User: A histidine is the only aromatic residue in a helical patch on my target, a bacterial YCII-related domain-containing protein. How does my nanobody meet that patch?

Target: MKYLLLVHHDEEAFAKMSAATRAQLLAESIQLCHRLNGKGQYVHASPLQPAATGAIVRVRDGKPTVTDGPFIETHEQLAGYFLIDAKDRDDAIRIAGLVPGARIGSVEVRPLREITGLPRE

Starting nanobody: QLQLVESGGGLVQAGGSLRLSCTASGSVVFQGWFRQGPGKEREFVAYIFVKDGSTYYADSVKGRFTISRDNAKNTLYLQMNSLKSEDTAVYYCAAISVENPNGLVWGKGTRVTVSS

Computed backbone of the complex, before any changes:
């Protein structure tokens, strides 16, 4: 069953870390992806650029508006994701605890809603 | 501008041994080996984390290959024992730079051919 792991962290705290610490966190995340892949549990993952590089698009009465920045101003901002195929919710939570971002922020665990008619499935 | 230089590849008979080396030009937090066999995708072989020396191996090489690192020389090693024809591949050194941690940086590779 597929789960989305949404990784959130405090961007100011992250920027204050040494380059070596940030590199270590990336290395641990990449290694986790390869471990999961060896068990058939890896689907996709990526770090995201800072929240300030994002945009919010709304369409009301056929009229689009675009606002720069994150959806909401919070202490922790979305920083990356893992898409995994876990045995169950407890297994997904266990994997979320292995994500390096869980030590410096938060990992939100959300099951995918299965639908038909999407490309390649 | 991290650079990785591999050496030690060659032709060896099945059951034989080889030792690969990879020297990094700058500081790394993580260094490892991948390989790409004929007609296959590049696959993970082994990793080592510089900070604590933790190692990880692909199941296909556990017990036969040993990864190690000389931190003073900034050099990664792969000791390959009990080589099989299935180990025939180009072996790539990979690392994550301390200074530019945007993903794996790759060496040019060193060829290992295991003959029966």

Advisor: Binder Phe34 rests against that histidine, target His34, while other nonpolar and aromatic side chains cover the helix from target Ala20 to Gln31. Numbering is sequential along each chain, with no antibody scheme. All structures and binding effects here are computed, and none has been tested experimentally.

User: What happens with binder Ile96 to Phe and Gly103 to Val?

Advisor: Predicted affinity decreases sharply. Ile96 originally sits against target Leu26 and Ala27, and Gly103 grazes target Leu26 and Ile30. The variant cannot be placed reliably. Both swaps add bulk, so crowding is plausible, though either could be responsible.

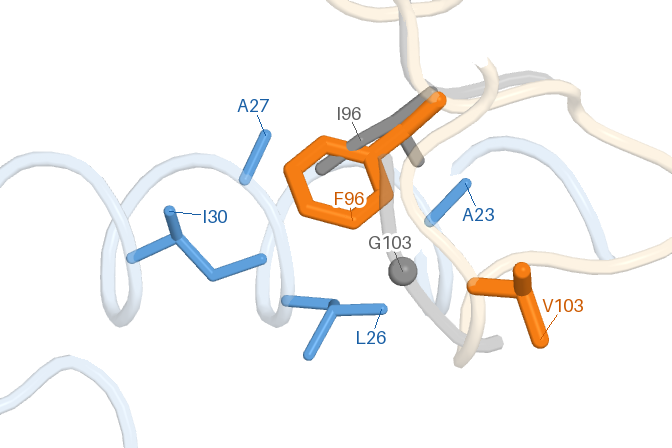
Ile96 to Phe and Gly103 to Val, with old side chains gray, new ones orange, and target Ala23, Leu26, Ala27 and Ile30 blue. Dashes in these pictures mark polar contacts in a single prediction; only those that persist from model to model count as bonds in the text.

User: How about Tyr47 to Leu with Tyr56 to Trp?

Advisor: The modelled interaction is essentially unchanged. Both positions still touch target Gln31, and the larger tryptophan also reaches target Arg35, without a net benefit. The starting sequence remains the working design.

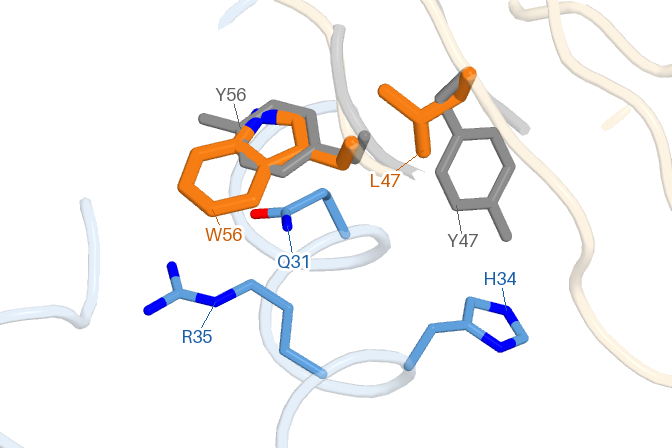
Tyr47 to Leu and Tyr56 to Trp beside target Gln31, His34 and Arg35.

User: And Ile96 to Trp with Pro101 to Tyr?

Advisor: The modelled interaction gets much weaker. Ile96 lies against target Leu26 and Ala27, and Pro101 against target Ala23, but the variant has no dependable binding position. Alanines let a partner approach closely, which may leave little room for large rings.

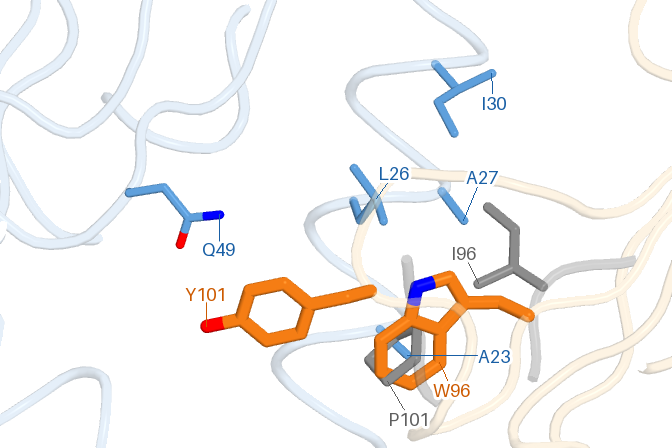
Ile96 to Trp and Pro101 to Tyr near target Ala23, Leu26, Ala27 and Ile30.

User: What does Phe30 to Leu with Leu104 to Phe do?

Advisor: Predicted affinity increases greatly, and both swaps enter the working design. Binder position 30 shifts from target Ala27 to Ile30, and position 104, previously without a steady partner, meets that isoleucine too. Binder Tyr47 and Phe49 join them, although some contacts disappear, including binder Phe34 with target His34. Burying the hydrophobic isoleucine probably helps, but neither swap can be credited alone.

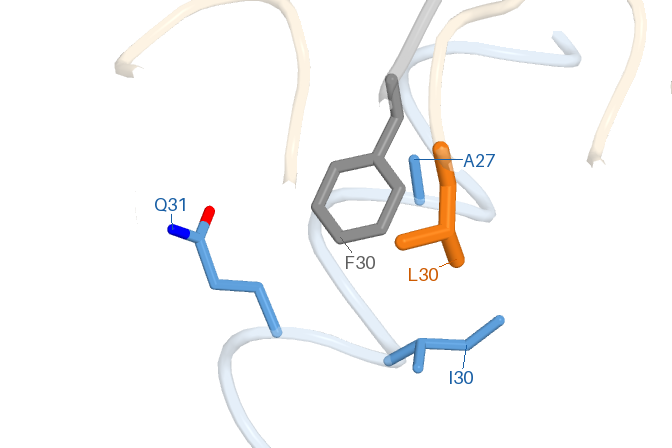
Phe30 to Leu with target Ala27, Ile30 and Gln31.

User: What about Val98 to Lys?

Advisor: There is a large decrease in predicted affinity. Valine nestles against target Ala20, and their backbones share a hydrogen bond. Lysine keeps the contact without the bond, while binder Leu30 and Tyr47 slip off target Ile30. A long, charged side chain seems to fit this spot poorly and disturb the wider interface.

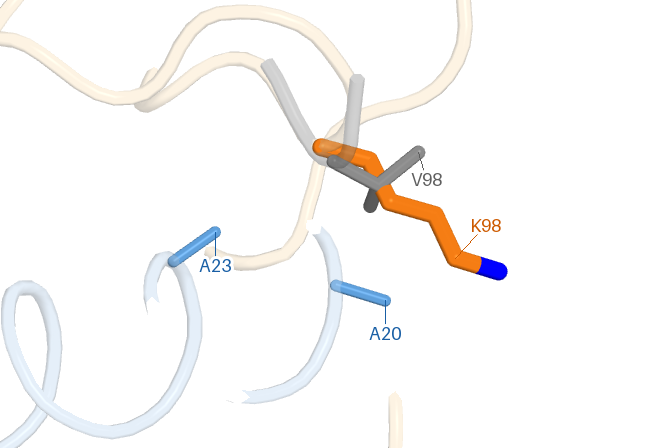
Val98 to Lys beside target Ala20 and Ala23.

User: How does Lys51 to Thr fare?

Advisor: The modelled interaction gets weaker. Lysine forms a salt bridge with target Glu28, whereas the short, neutral threonine only brushes target Gln24. Losing the charge pair is the likely cost, and Lys51 stays.

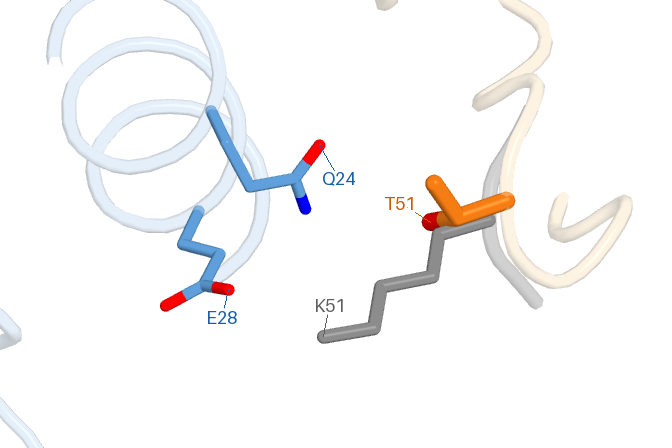
Lys51 to Thr with target Gln24 and Glu28.

User: And Tyr56 to Arg?

Advisor: Predicted affinity decreases steeply. The tyrosine lies across target Gln31, His34 and Arg35, but with arginine no convincing complex emerges. The swap may hurt by removing a broad ring surface and bringing positive charge near target Arg35.

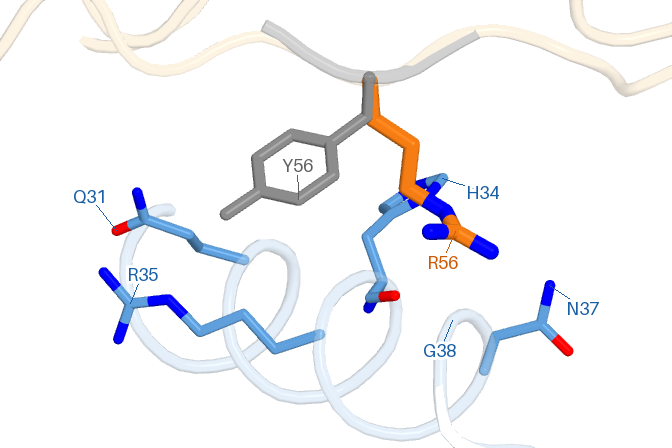
Tyr56 to Arg near target Gln31, His34 and Arg35.

User: What comes of Val98 to Thr with Asn102 to Asp?

Advisor: The modelled interaction gets stronger, so both are carried forward. Threonine, shaped much like valine, preserves the contact and backbone hydrogen bond with target Ala20. Binder position 102 has no consistent partner before or after. These contacts do not explain the gain.

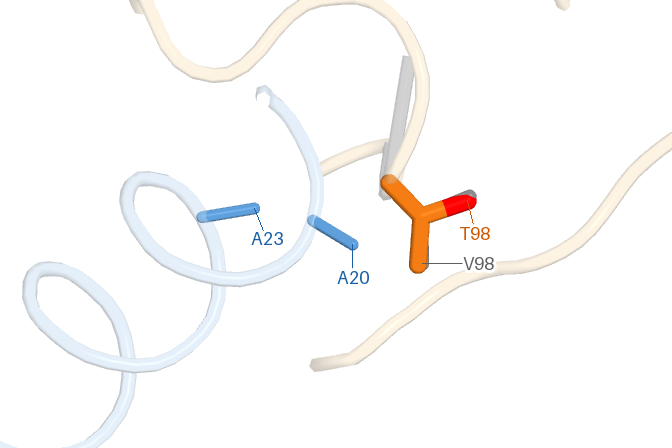
Val98 to Thr beside target Ala20 and Ala23.

User: What if a trial combines Leu30 to Pro and Phe49 to Tyr?

Advisor: The result is a far weaker modelled interaction. In the working design, Leu30 touches target Ile30, and Phe49 spans target Ala27, Ile30 and Gln31. The variant's placement is uncertain. Proline could distort its loop, or the added hydroxyl could be awkward to bury.

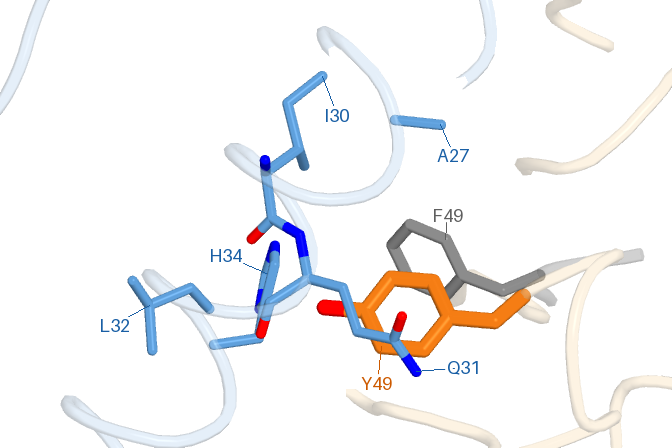
Phe49 to Tyr near target Ala27, Ile30, Gln31 and His34.

User: How about Lys51 to Glu with Thr98 to Ile?

Advisor: Predicted affinity decreases substantially. Lys51, which in this working design leans on target Gln24, gives way to a glutamate that hydrogen bonds there but sits near the equally negative target Glu28. Ile98 still touches target Ala20, without the backbone bond. Charge repulsion is a reasonable suspect, and isoleucine's extra bulk may contribute.

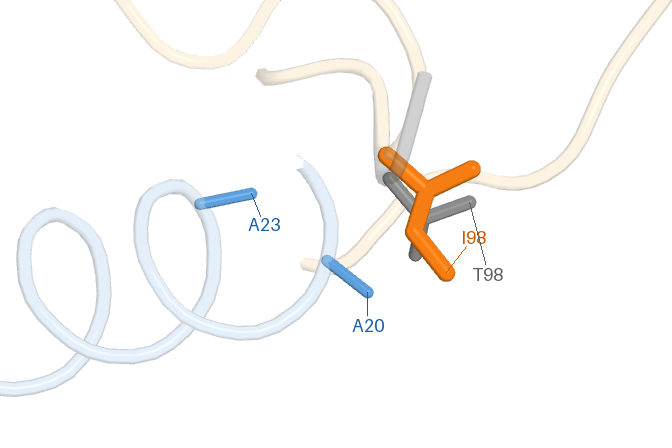
Thr98 to Ile with target Ala20 and Ala23.

User: What does Glu99 to Leu do?

Advisor: Predicted affinity stays about level, and the swap is not kept. Either side chain merely skims target Ala19, so leucine probably has little surface to bury.

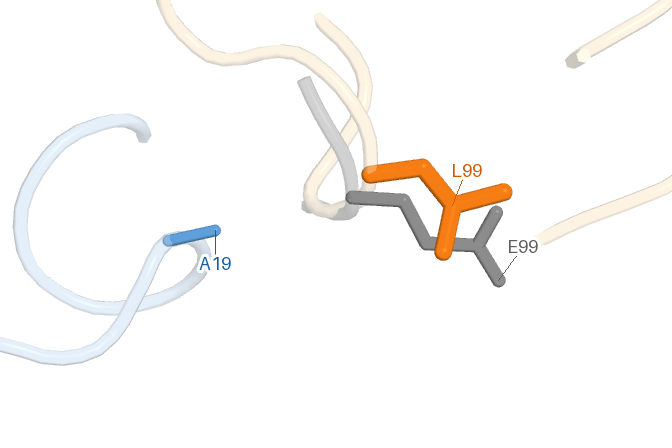
Glu99 to Leu beside target Ala19.

User: And Asp52 to His with Ser97 to Val?

Advisor: Together they make the modelled interaction weaker. Asp52 hydrogen bonds to target Gln31, while histidine finds no lasting contact. Position 97 only grazes target Ala23 either way. Binder Thr98 also loses its backbone bond, and a new salt bridge from binder Asp102 to target Arg22 does not rescue the pair. The missing bond to the glutamine may be part of the cost.

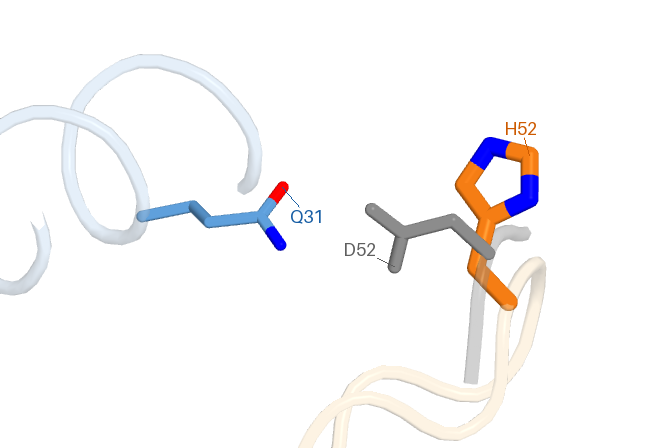
Asp52 to His beside target Gln31.

User: What happens with Leu30 to Asn and Phe49 to Gly?

Advisor: Predicted affinity decreases heavily. Both original residues cover target Ile30, with Phe49 also on target Ala27 and Gln31, and the variant settles into no trustworthy arrangement. Making one side chain polar and deleting the other probably strips away central hydrophobic packing.

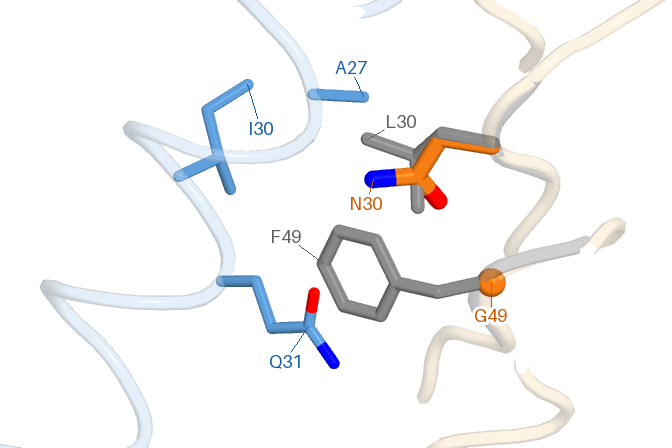
Leu30 to Asn and Phe49 to Gly with target Ala27, Ile30 and Gln31.

User: What about the binder's own Gln31 to Met, with Thr98 to Val?

Advisor: The modelled interaction holds roughly steady, and the working design stays as it is. Binder position 31 has no regular target contact in either form. Val98 touches target Ala20 but lacks the backbone bond, which suggests that this bond is dispensable and cautions against crediting threonine alone for the earlier gain.

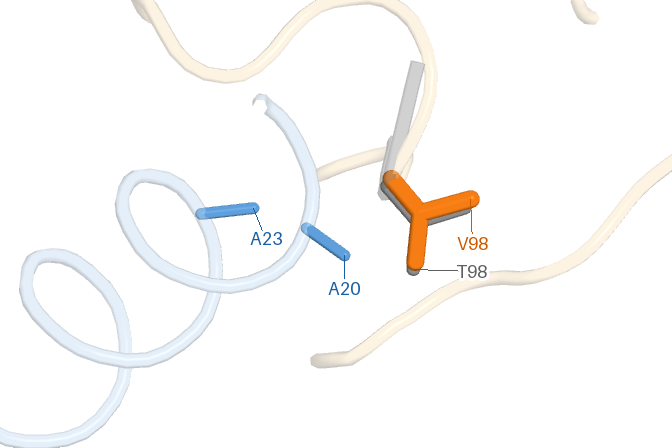
Thr98 to Val near target Ala20 and Ala23.

User: How does Ser54 to Ile with Phe104 to Asp turn out?

Advisor: Predicted affinity decreases. Serine's hydrogen bond to target Gln31 becomes a glancing touch from isoleucine, and aspartate abandons the contact that Phe104 makes with target Ile30. Binder Tyr47 leaves that residue as well. Either the polar or the hydrophobic loss could account for the decline.

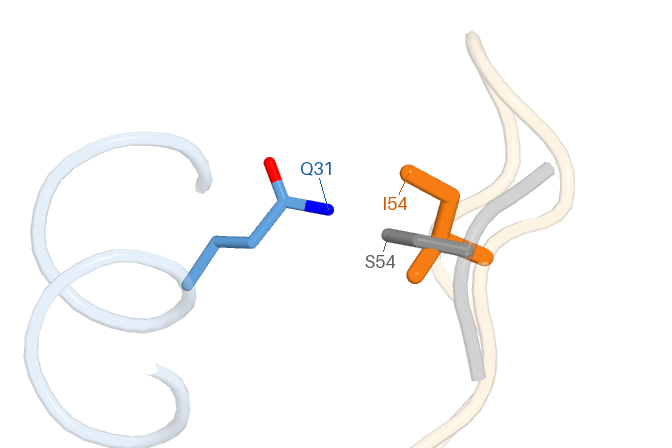
Ser54 to Ile beside target Gln31.

User: And Tyr47 to Ser?

Advisor: Predicted affinity increases, and Ser47 joins the working design. Tyrosine rests on target Ile30 and His34, whereas serine hydrogen bonds to target Gln31. Binder Phe34 now reaches target His34 and binder Phe44 meets target Gln31, while binder Leu30 and Phe49 leave target Ile30. The small polar side chain appears to let the helix settle differently against the nanobody.

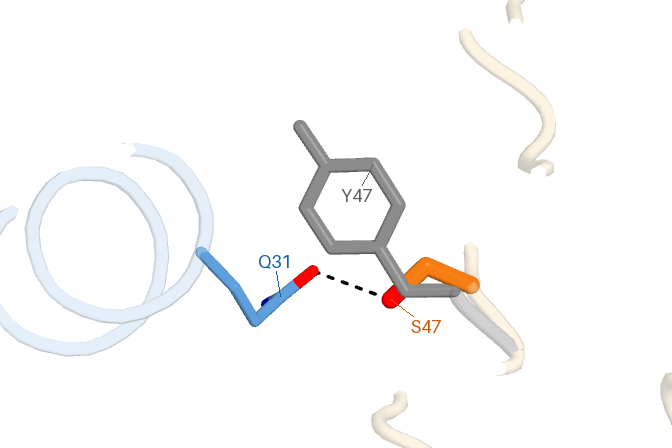
Tyr47 to Ser beside target Gln31.

User: What does Val29 to Trp with Tyr56 to Met give?

Advisor: The modelled interaction becomes much weaker. Val29 fits against target Ala23 and Gln24, and Tyr56 against target Gln31, but the variant cannot be positioned with confidence. Tryptophan may be too large, or methionine a poor substitute for the ring.

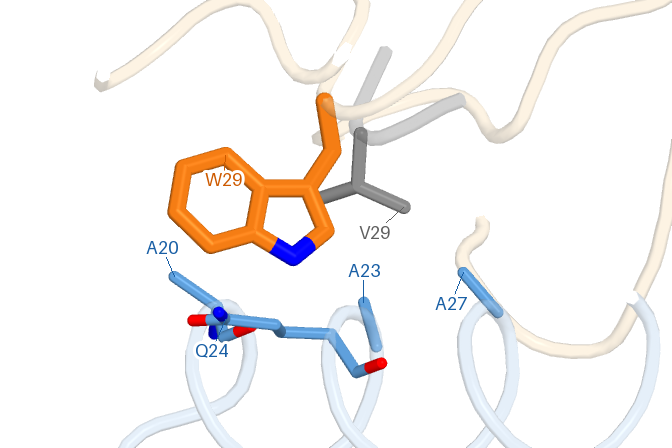
Val29 to Trp near target Ala20, Ala23, Gln24 and Ala27.

User: How about Val29 to His with Ser47 to Thr?

Advisor: Predicted affinity decreases by a wide margin. Position 29 moves from target Ala23 and Gln24 to Ala20 and Ala23, and binder Thr98 loses target Ala20. Thr47 retains the hydrogen bond to target Gln31, and binder Asp59 gains a salt bridge with target Lys39. Histidine may be displacing Thr98, though the trial does not separate the swaps.

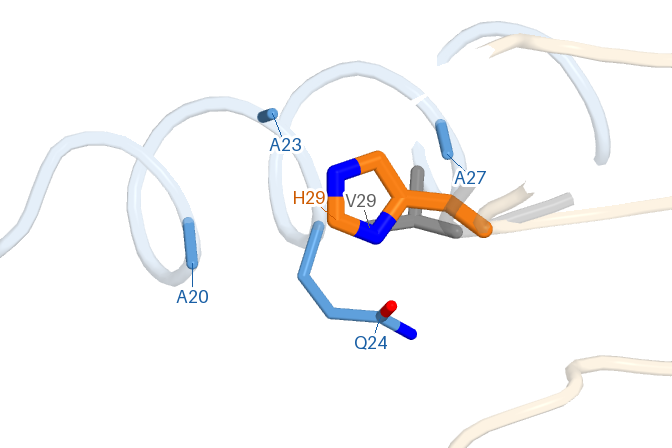
Val29 to His with target Ala20, Ala23, Gln24 and Ala27.

User: Which design comes out best overall?

Advisor: It carries Phe30 to Leu, Tyr47 to Ser, Val98 to Thr, Asn102 to Asp and Leu104 to Phe. Its interface is confidently modelled, and its predicted affinity is far above the starting nanobody's.

Final nanobody: QLQLVESGGGLVQAGGSLRLSCTASGSVVLQGWFRQGPGKEREFVASIFVKDGSTYYADSVKGRFTISRDNAKNTLYLQMNSLKSEDTAVYYCAAISTENPDGFVWGKGTRVTVSS

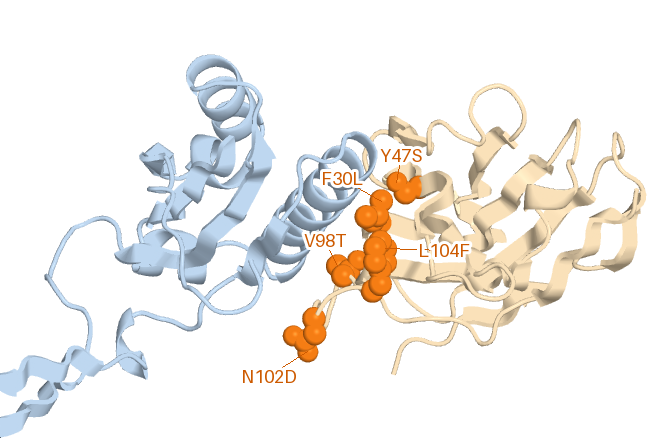
The whole final complex, with the target pale blue, the binder pale orange and side chains that differ from the start as orange spheres.

User: So what does this target want from a binder?

Advisor: The predictions favor compact side chains along the alanine-rich stretch of the helix: binder Thr98 or valine on target Ala20, binder Val29 and Pro101 on target Ala23, and binder Leu30 and Ile96 on target Ala27. Further along they favor hydrophobic cover, with binder Ile96 and Phe104 on target Ile30, binder Phe49 spanning target Gln24 to Gln31, and binder Phe34 and Phe44 on target His34.

Target Gln31 appears to suit a small hydrogen-bonding partner at binder position 47 and an aromatic ring at 56. Keeping binder Asp52 and Ser54 also looks sensible, though that evidence comes from paired swaps. Near target Glu28, binder Lys51 is preferred.

The predictions disfavor lysine at binder position 98 and arginine at 56. With less certainty about the individual swaps, they also argue against rings at 29, 96 or 101, negative charge at 51 or 104, and removing the hydrophobic side chains at 30 and 49.